# A helical minibinder on hydroxyisourate hydrolase

The starting design is a 73-residue, two-helix binder lying across the strands and loops of hydroxyisourate hydrolase from Pseudomonadota. Its first helix runs from target M1 past L46 to L15, while its second crosses target H7, H103 and P105. All structures and effects here are a model's predictions rather than measurements, and real binding may differ.

Target: MPGISVHVVDVSRGLPARGMRVEVTRIEPDGTRRRVGGGEIGDGGLLDDGALGRGDGVIAGLYEVELAVGDWFRAQGVDVGQPAFQESIVYRFGHAVPAEHVHLPIKLSPWGVSVWRGH

Starting binder: SDDDEENEALYERYWNAMERALRRLNRIAERIRRRYRRGEISPRELRRGRRAVVLGFMIVDIIFAYLVSRLNR

Predicted structure:
Amino acid sequence: MPGISVHVVDVSRGLPARGMRVEVTRIEPDGTRRRVGGGEIGDGGLLDDGALGRGDGVIAGLYEVELAVGDWFRAQGVDVGQPAFQESIVYRFGHAVPAEHVHLPIKLSPWGVSVWRGH
Amino acid sequence: SDDDEENEALYERYWNAMERALRRLNRIAERIRRRYRRGEISPRELRRGRRAVVLGFMIVDIIFAYLVSRLNR
């Protein structure tokens, strides 16, 4: 089943990262960057992009998920400085089999991040 | 094909179940925060509740990823 889904949790406070901005891009072989999805993290911590989750625009290639972590923590009232240690997180991954779904759980705090593929 | 349609229906079912579970966990997390702000639970109880909610999020992610992986094959 095709698609990319992203789940973001702030483990320092035990909360979904509701409202965090996320962008998903594909890096074309010629170096061109193509936005394939994005939006805000919803109430349960899932990226609010149903089309991306169903695989719209998902082909084989290199991808990046970019998370606006510094802006989000500052909006939460957490003093992370300017720029924050983790102002943004960019996770690059390969997706060779577009018929297979990729689910990315992301756990983060102001000073750390863990990303994995459950599979 | 019929197999493709069945897999799509199973995916939607798994997705909807995950979304419901994650929203429920968020409501629990919000309740824990509210009780702490009201002085109804201690800082230690807050930390314990946070850890339990984080574990819950992780378990839901693991289950969904496992179920979807069976549809990829």
């Amino acid at each position: 089943m095709p698609g990319i889904s992203v789940h973001v949790v702030d483990v320092s406070r035990g909360l979904p990262a509701r409202g965090m901005r996320v962008e998903v891009t594909r890096i074309e072989p010629d170096g061109t960057r193509r936005r394939v999805g994005g939006g805000e993290i919803g109430d349960g911590g899932l990226l609010d992009d149903g089309a991306l989750g169903r695989g719209d625009g998902v082909i084989a290639g290199l991808y990046e998920v970019e998370l606006a972590v510094g802006d989000w923590f500052r909006a939460q009232g957490v003093d992370v400085g300017q720029p924050a240690f983790q102002e943004s997180i960019v996770y690059r991954f390969g997706h060779a089999v577009p018929a297979e779904h990729v689910h990315l759980p992301i756990k983060l705090s102001p000073w750390g991040v863990s990303v994995w593929r459950g599979h | 094909s019929d197999d493709d349609e069945e897999n799509e229906a199973l995916y939607e079912r798994y997705w909807n179940a995950m979304e419901r579970a994650l929203r429920r966990l968020n409501r629990i997390a919000e309740r824990i925060r509210r009780r702490y702000r009201r002085g109804e639970i201690s800082p230690r109880e807050l930390r314990r509740g946070r850890r339990a909610v984080v574990l819950g999020f992780m378990i839901v992610d693991i289950i969904f990823a496992y179920l979807v992986s069976r549809l990829n094959r």

## Along the first helix

The first variant combines E12D and M18K. Binder E12 only grazes target R54, whereas M18 rests on target L46 and H103. Predicted affinity falls sharply. No reliable pose emerges, perhaps because lysine brings a charge against the target's leucine.

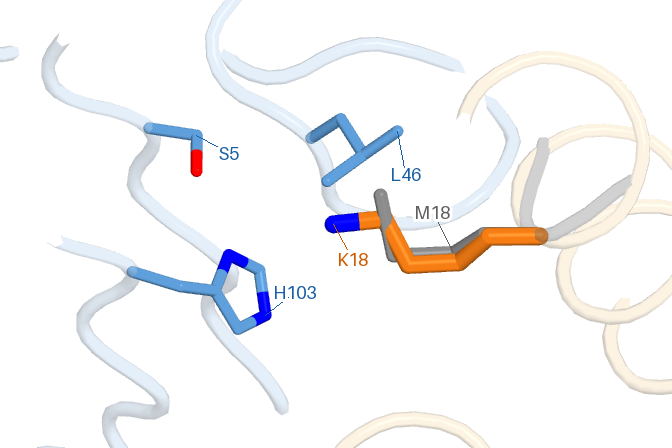
M18K laid onto the earlier pose near target S5, L46 and H103, with the old side chain gray, the new one orange and target residues blue. Only one of the repeated predictions is pictured each time, with dashes for its possible hydrogen bonds; a bond that most other predictions lack is treated as absent in the text.

Next come N26A and M58T. Binder N26 touches target P16 and hydrogen-bonds to the D43 backbone, while M58 just reaches target K107. The pair is predicted to boost binding and is carried forward. Alanine keeps the P16 contact, and threonine hydrogen-bonds to K107 and packs against target W116, plausibly outweighing the lost D43 bond.

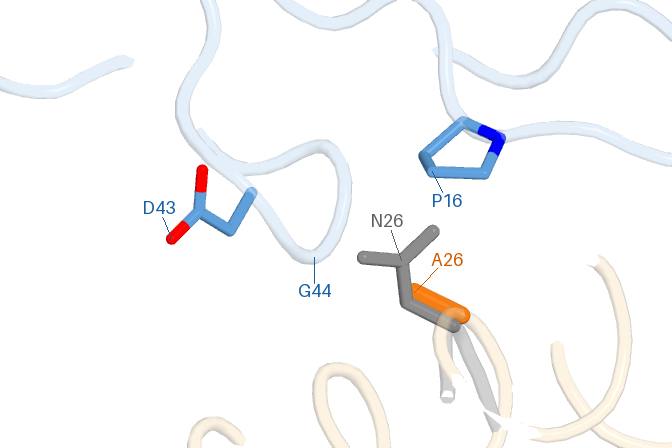
N26A beside target P16, D43 and G44.

Y11H and A26P replace a tyrosine that touches target M1 and H101 and bonds to the G53 backbone, and the alanine on P16. This variant scores far below the best design so far. Histidine finds no stable partner, and binder W15 and M18 leave target L46. Proline still meets P16 but may distort the helix.

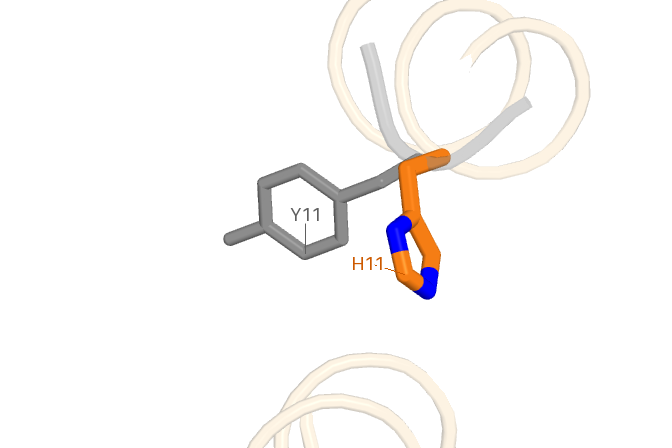
Y11H, with the old binder laid onto the new pose and no target residue close enough to draw.

N7D and R23E alter peripheral residues: binder N7 has no steady partner, and R23 brushes target D43 and G44. Predicted affinity holds level, so neither is kept. Aspartate reaches target M1, and glutamate stays as marginal as arginine, which may explain why reversing the charge matters little.

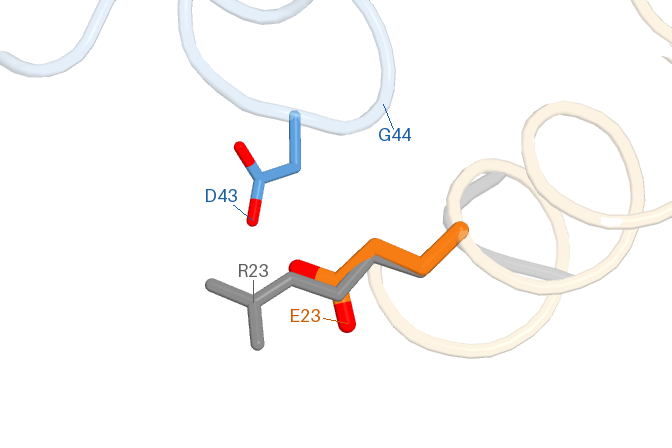
R23E near target D43 and G44.

## Around target H7

Y11T removes the same tyrosine from target M1, G53 and H101, while F57W enlarges the ring on target H7, V9 and P16. Together they are predicted to weaken binding greatly. Tryptophan adds target G14 and L15, but threonine retains only M1, so the tyrosine's lost reach is a likely cost.

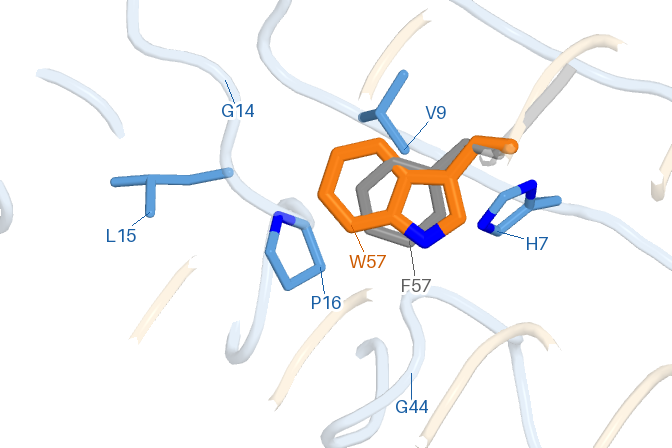
F57W among target H7, V9, G14, L15, P16 and G44.

Binder L22 sits on target H7, G44 and L46, and A65 on target H103 and G118. With L22F and A65S, predicted binding is essentially unchanged, and neither is retained. Phenylalanine keeps the leucine's partners and serine keeps G118, suggesting both are accommodated.

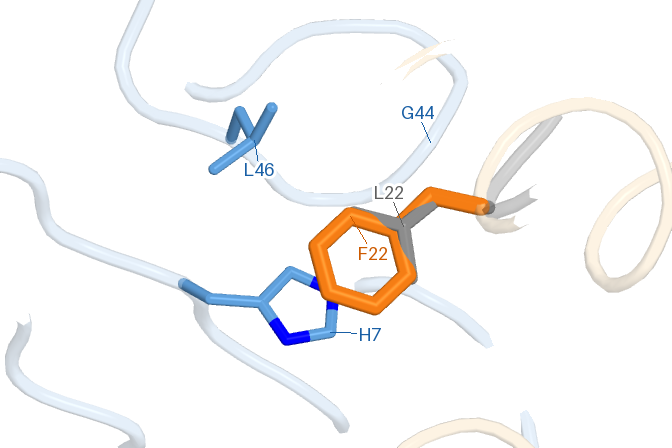
L22F against target H7, G44 and L46.

E8G, E19K and D61E arrive together. Binder E8 touches target M1, E19 touches target L46, and D61 hydrogen-bonds to target H7 and H103. The predicted loss of affinity is large. Glycine gives up M1, while lysine stays on L46. Glutamate keeps the histidine bonds and pairs with target K107, but its extra length may displace the binder, since the first helix loses its G53 bond and some L46 packing.

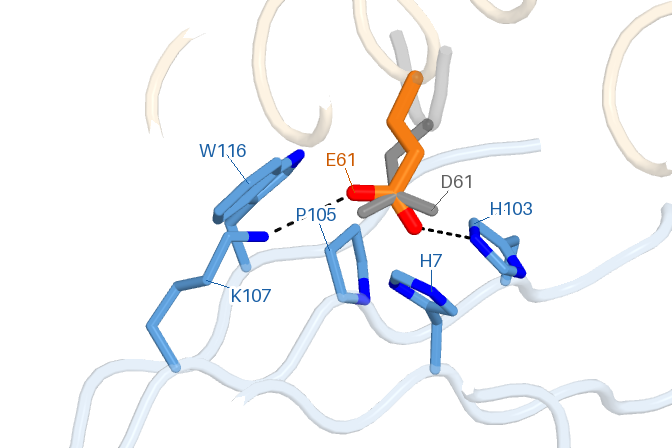
D61E with target H7, H103, P105, K107 and W116.

## The rim at target L46 and the R13 loop

E19K, at the glutamate on target L46, is now paired with L46F, at a binder leucine with no steady target contact. The variant scores above the best design so far, and both replacements stay. Lysine keeps the contact, phenylalanine makes none, and binder R50 shifts its backbone bond from target R13 to S12. These contacts do not clearly explain the gain.

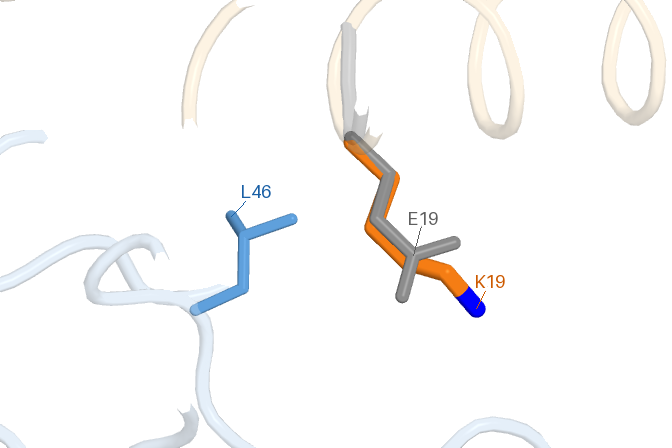
E19K beside target L46.

R50T and F57G trim the arginine lying along target S12, R13 and G14 and the ring on H7, V9 and P16. Predicted affinity barely moves, and the variant is set aside. Threonine touches only R13 and glycine hardly reaches H7, so neither large side chain appears essential.

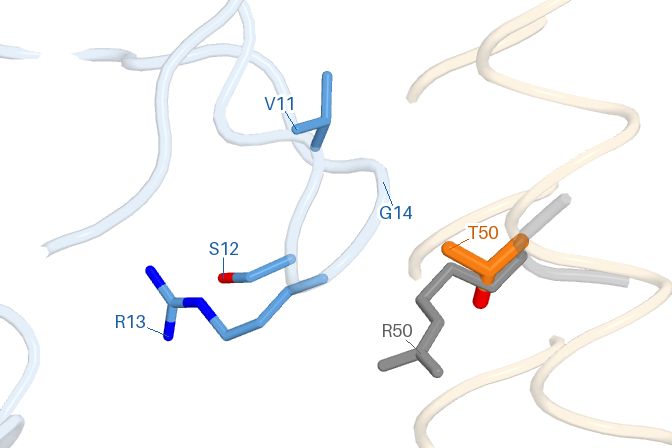
R50T near target V11, S12, R13 and G14.

Y11N, L22T and F57L shrink the residues on target M1, G53 and H101, on H7, G44 and L46, and on H7, V9 and P16, respectively. The combination is predicted to diminish binding. Leucine preserves the ring's partners, but asparagine holds only M1 and threonine only G44, which points toward thinner packing along the first helix.

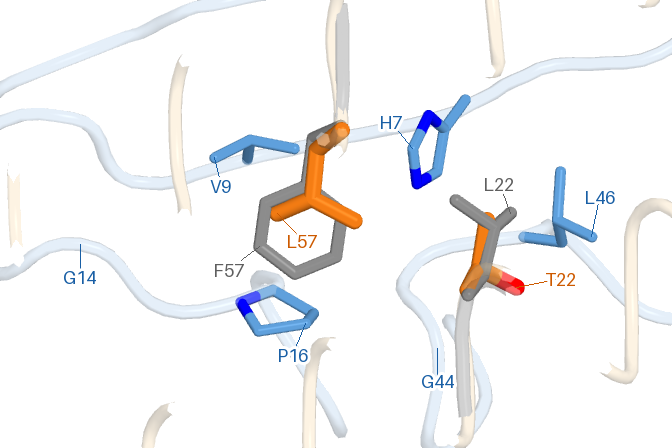
F57L and L22T around target H7, V9, G14, P16, G44 and L46.

F57L, at the ring on H7, V9 and P16, returns with R33T. Binder R33 packs on target L15, close to the like-charged R13. Predicted affinity falls. Threonine scarcely reaches either, leucine misses P16, and binder R37 now lies near R13, so packing may be lost without relieving the repulsion.

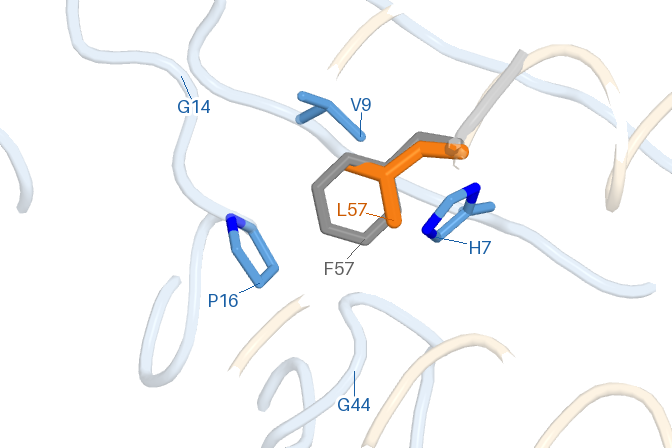
F57L with target H7, V9, G14, P16 and G44.

R33W replaces that same arginine, alongside L22F over target H7, G44 and L46, and N72G, at an asparagine touching target E100 and bonded to the M1 backbone. These are predicted to strengthen binding, and all three are kept. Tryptophan packs on R13 and L15, binder F46 also reaches R13, F22 keeps the leucine's partners, and glycine lets go. An uncharged ring against the target's arginine is an appealing explanation, though no variant isolates it.

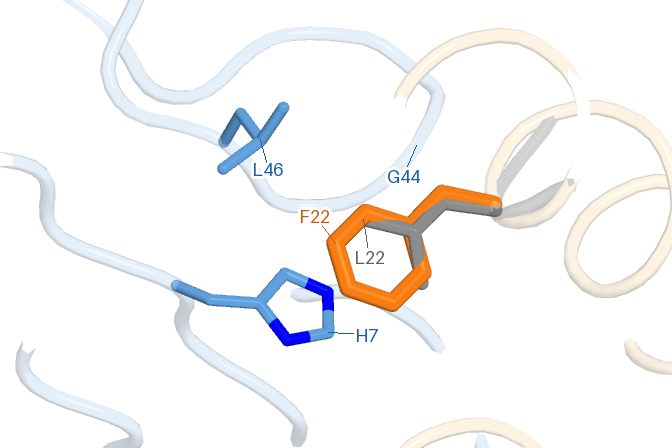
L22F over target H7, G44 and L46.

## Around target H103

M18R and W33H replace the methionine on target L46 and H103 and the tryptophan on R13 and L15. The result scores below the best design so far. Arginine hydrogen-bonds to H103 and the target's H119 backbone, and histidine to the R13 backbone. However, arginine abandons L46 and binder Y11 loses its G53 bond, losses the new bonds apparently cannot repay.

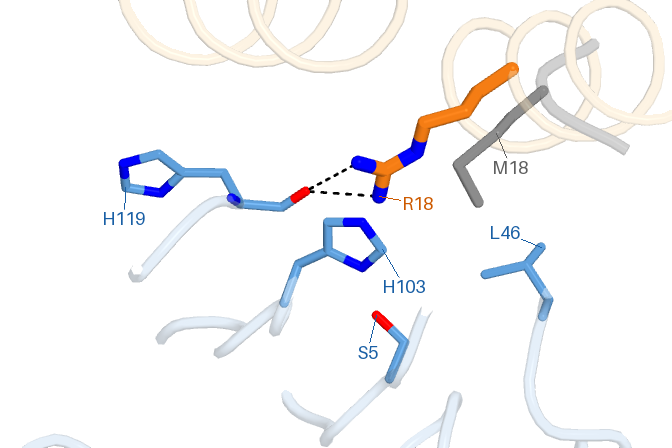
M18R near target S5, L46, H103 and H119.

M18Y changes that methionine again, with E30S at a glutamate skimming target L15 and R18. Predicted affinity drops steeply. Serine still grazes L15, while tyrosine bonds to H103 but leaves L46, and binder D61 loses a salt bridge to target K107. Polar bulk seems poorly suited to binder position 18.

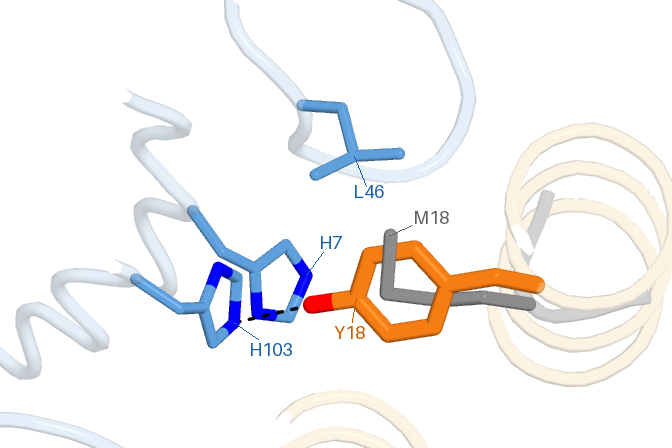
M18Y among target H7, L46 and H103.

M18I and A65N modify the residues on target L46 and H103 and on H103 and G118. Predicted binding stays about the same, and neither is adopted. Asparagine keeps the alanine's partners. Isoleucine gives up H103 but holds L46, suggesting that this nonpolar contact is the one that matters.

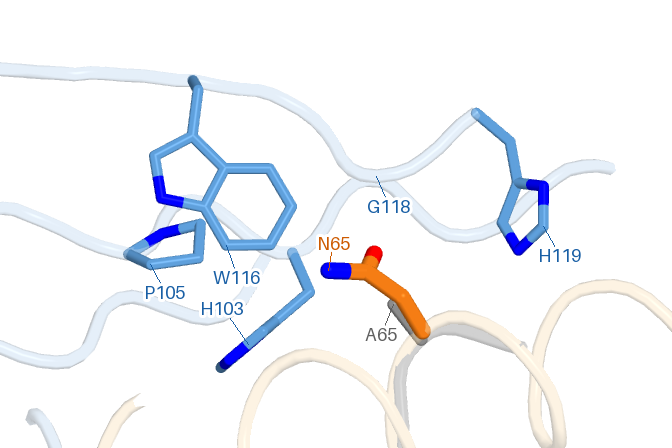
A65N beside target H103, P105, W116, G118 and H119.

A26I and A65V enlarge the alanines on target P16 and on H103 and G118. The pair is predicted to weaken binding. Isoleucine adds target G44 and valine adds W116, but binder T58 leaves W116 and the salt bridge from binder D61 to K107 breaks. The branched side chains may nudge the helices out of position.

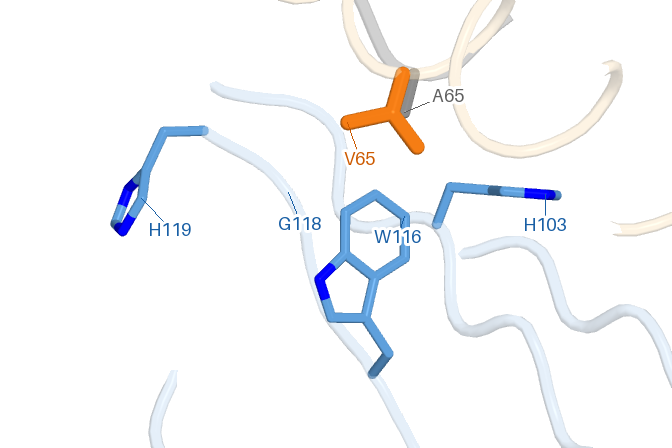
A65V against target H103, W116, G118 and H119.

## The edges and centre of the site

E8D and I62V shorten a glutamate on target M1 and an isoleucine just touching target G118. Predicted affinity is steady, so the best design so far stands. Both contacts persist, as one might expect of conservative replacements at the margins.

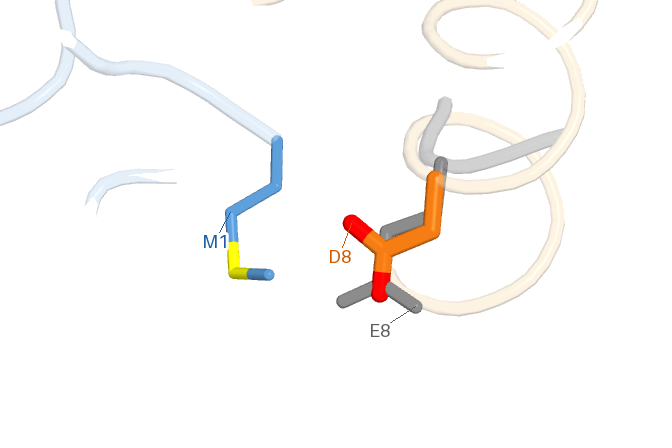
E8D next to target M1.

R50Y and F64L replace the arginine along target S12 to G14 and the ring on H103. This variant scores far below the best design so far. Tyrosine stays on the loop, bonding to the target's V11 backbone, but leucine has no steady contact, and binder M18 also leaves H103. Uncovering that histidine is a plausible cause.

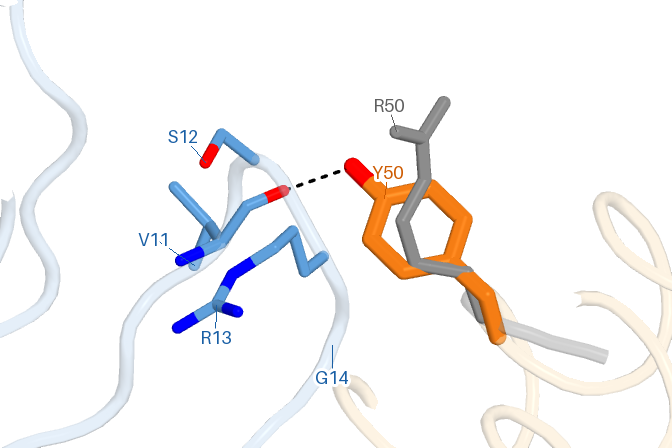
R50Y along target V11, S12, R13 and G14.

E30Y alters the glutamate near target L15 and R18, and D61W the aspartate bonded to target H7, H103 and K107. They are predicted to diminish binding severely. The model finds no dependable pose, probably because a bulky indole cannot reproduce the carboxylate's polar network.

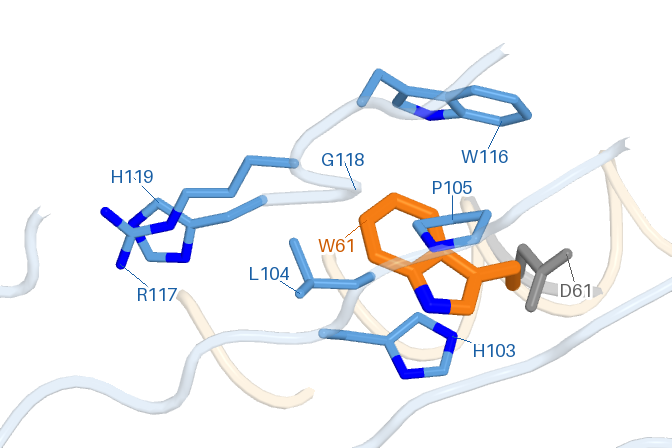
D61W laid onto the earlier pose, with target H103, L104, P105, W116, R117, G118 and H119.

## What the target wants

The best design overall carries E19K, L22F, N26A, R33W, L46F, M58T and N72G. It scores far above the start, with a confidently predicted interface.

Final binder: SDDDEENEALYERYWNAMKRAFRRLARIAERIWRRYRRGEISPREFRRGRRAVVLGFTIVDIIFAYLVSRLGR

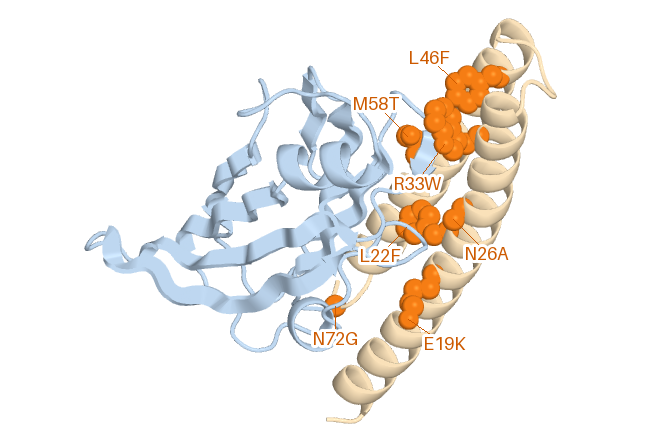
The final complex, with the target pale blue, the binder pale orange and side chains that differ from the start as orange spheres.

The predictions favor a short acidic side chain at binder position 61, among target H7, H103 and K107, supported by T58 on K107 and W116 and by F64 on H103. On the first helix, they favor tyrosine at 11 spanning target M1, G53 and H101, methionine or isoleucine at 18 and leucine or phenylalanine at 22 over target L46, alanine at 26 on P16, and tryptophan at 33 against R13 and L15.

Binder R50 and F57 appear dispensable, and position 65 tolerates serine or asparagine. Since replacements always came in groups, individual assignments remain inferences. With that caution, the predictions argue against shrinking Y11 or F64, putting charge or polar bulk at 18, enlarging D61, or placing branched side chains at both 26 and 65.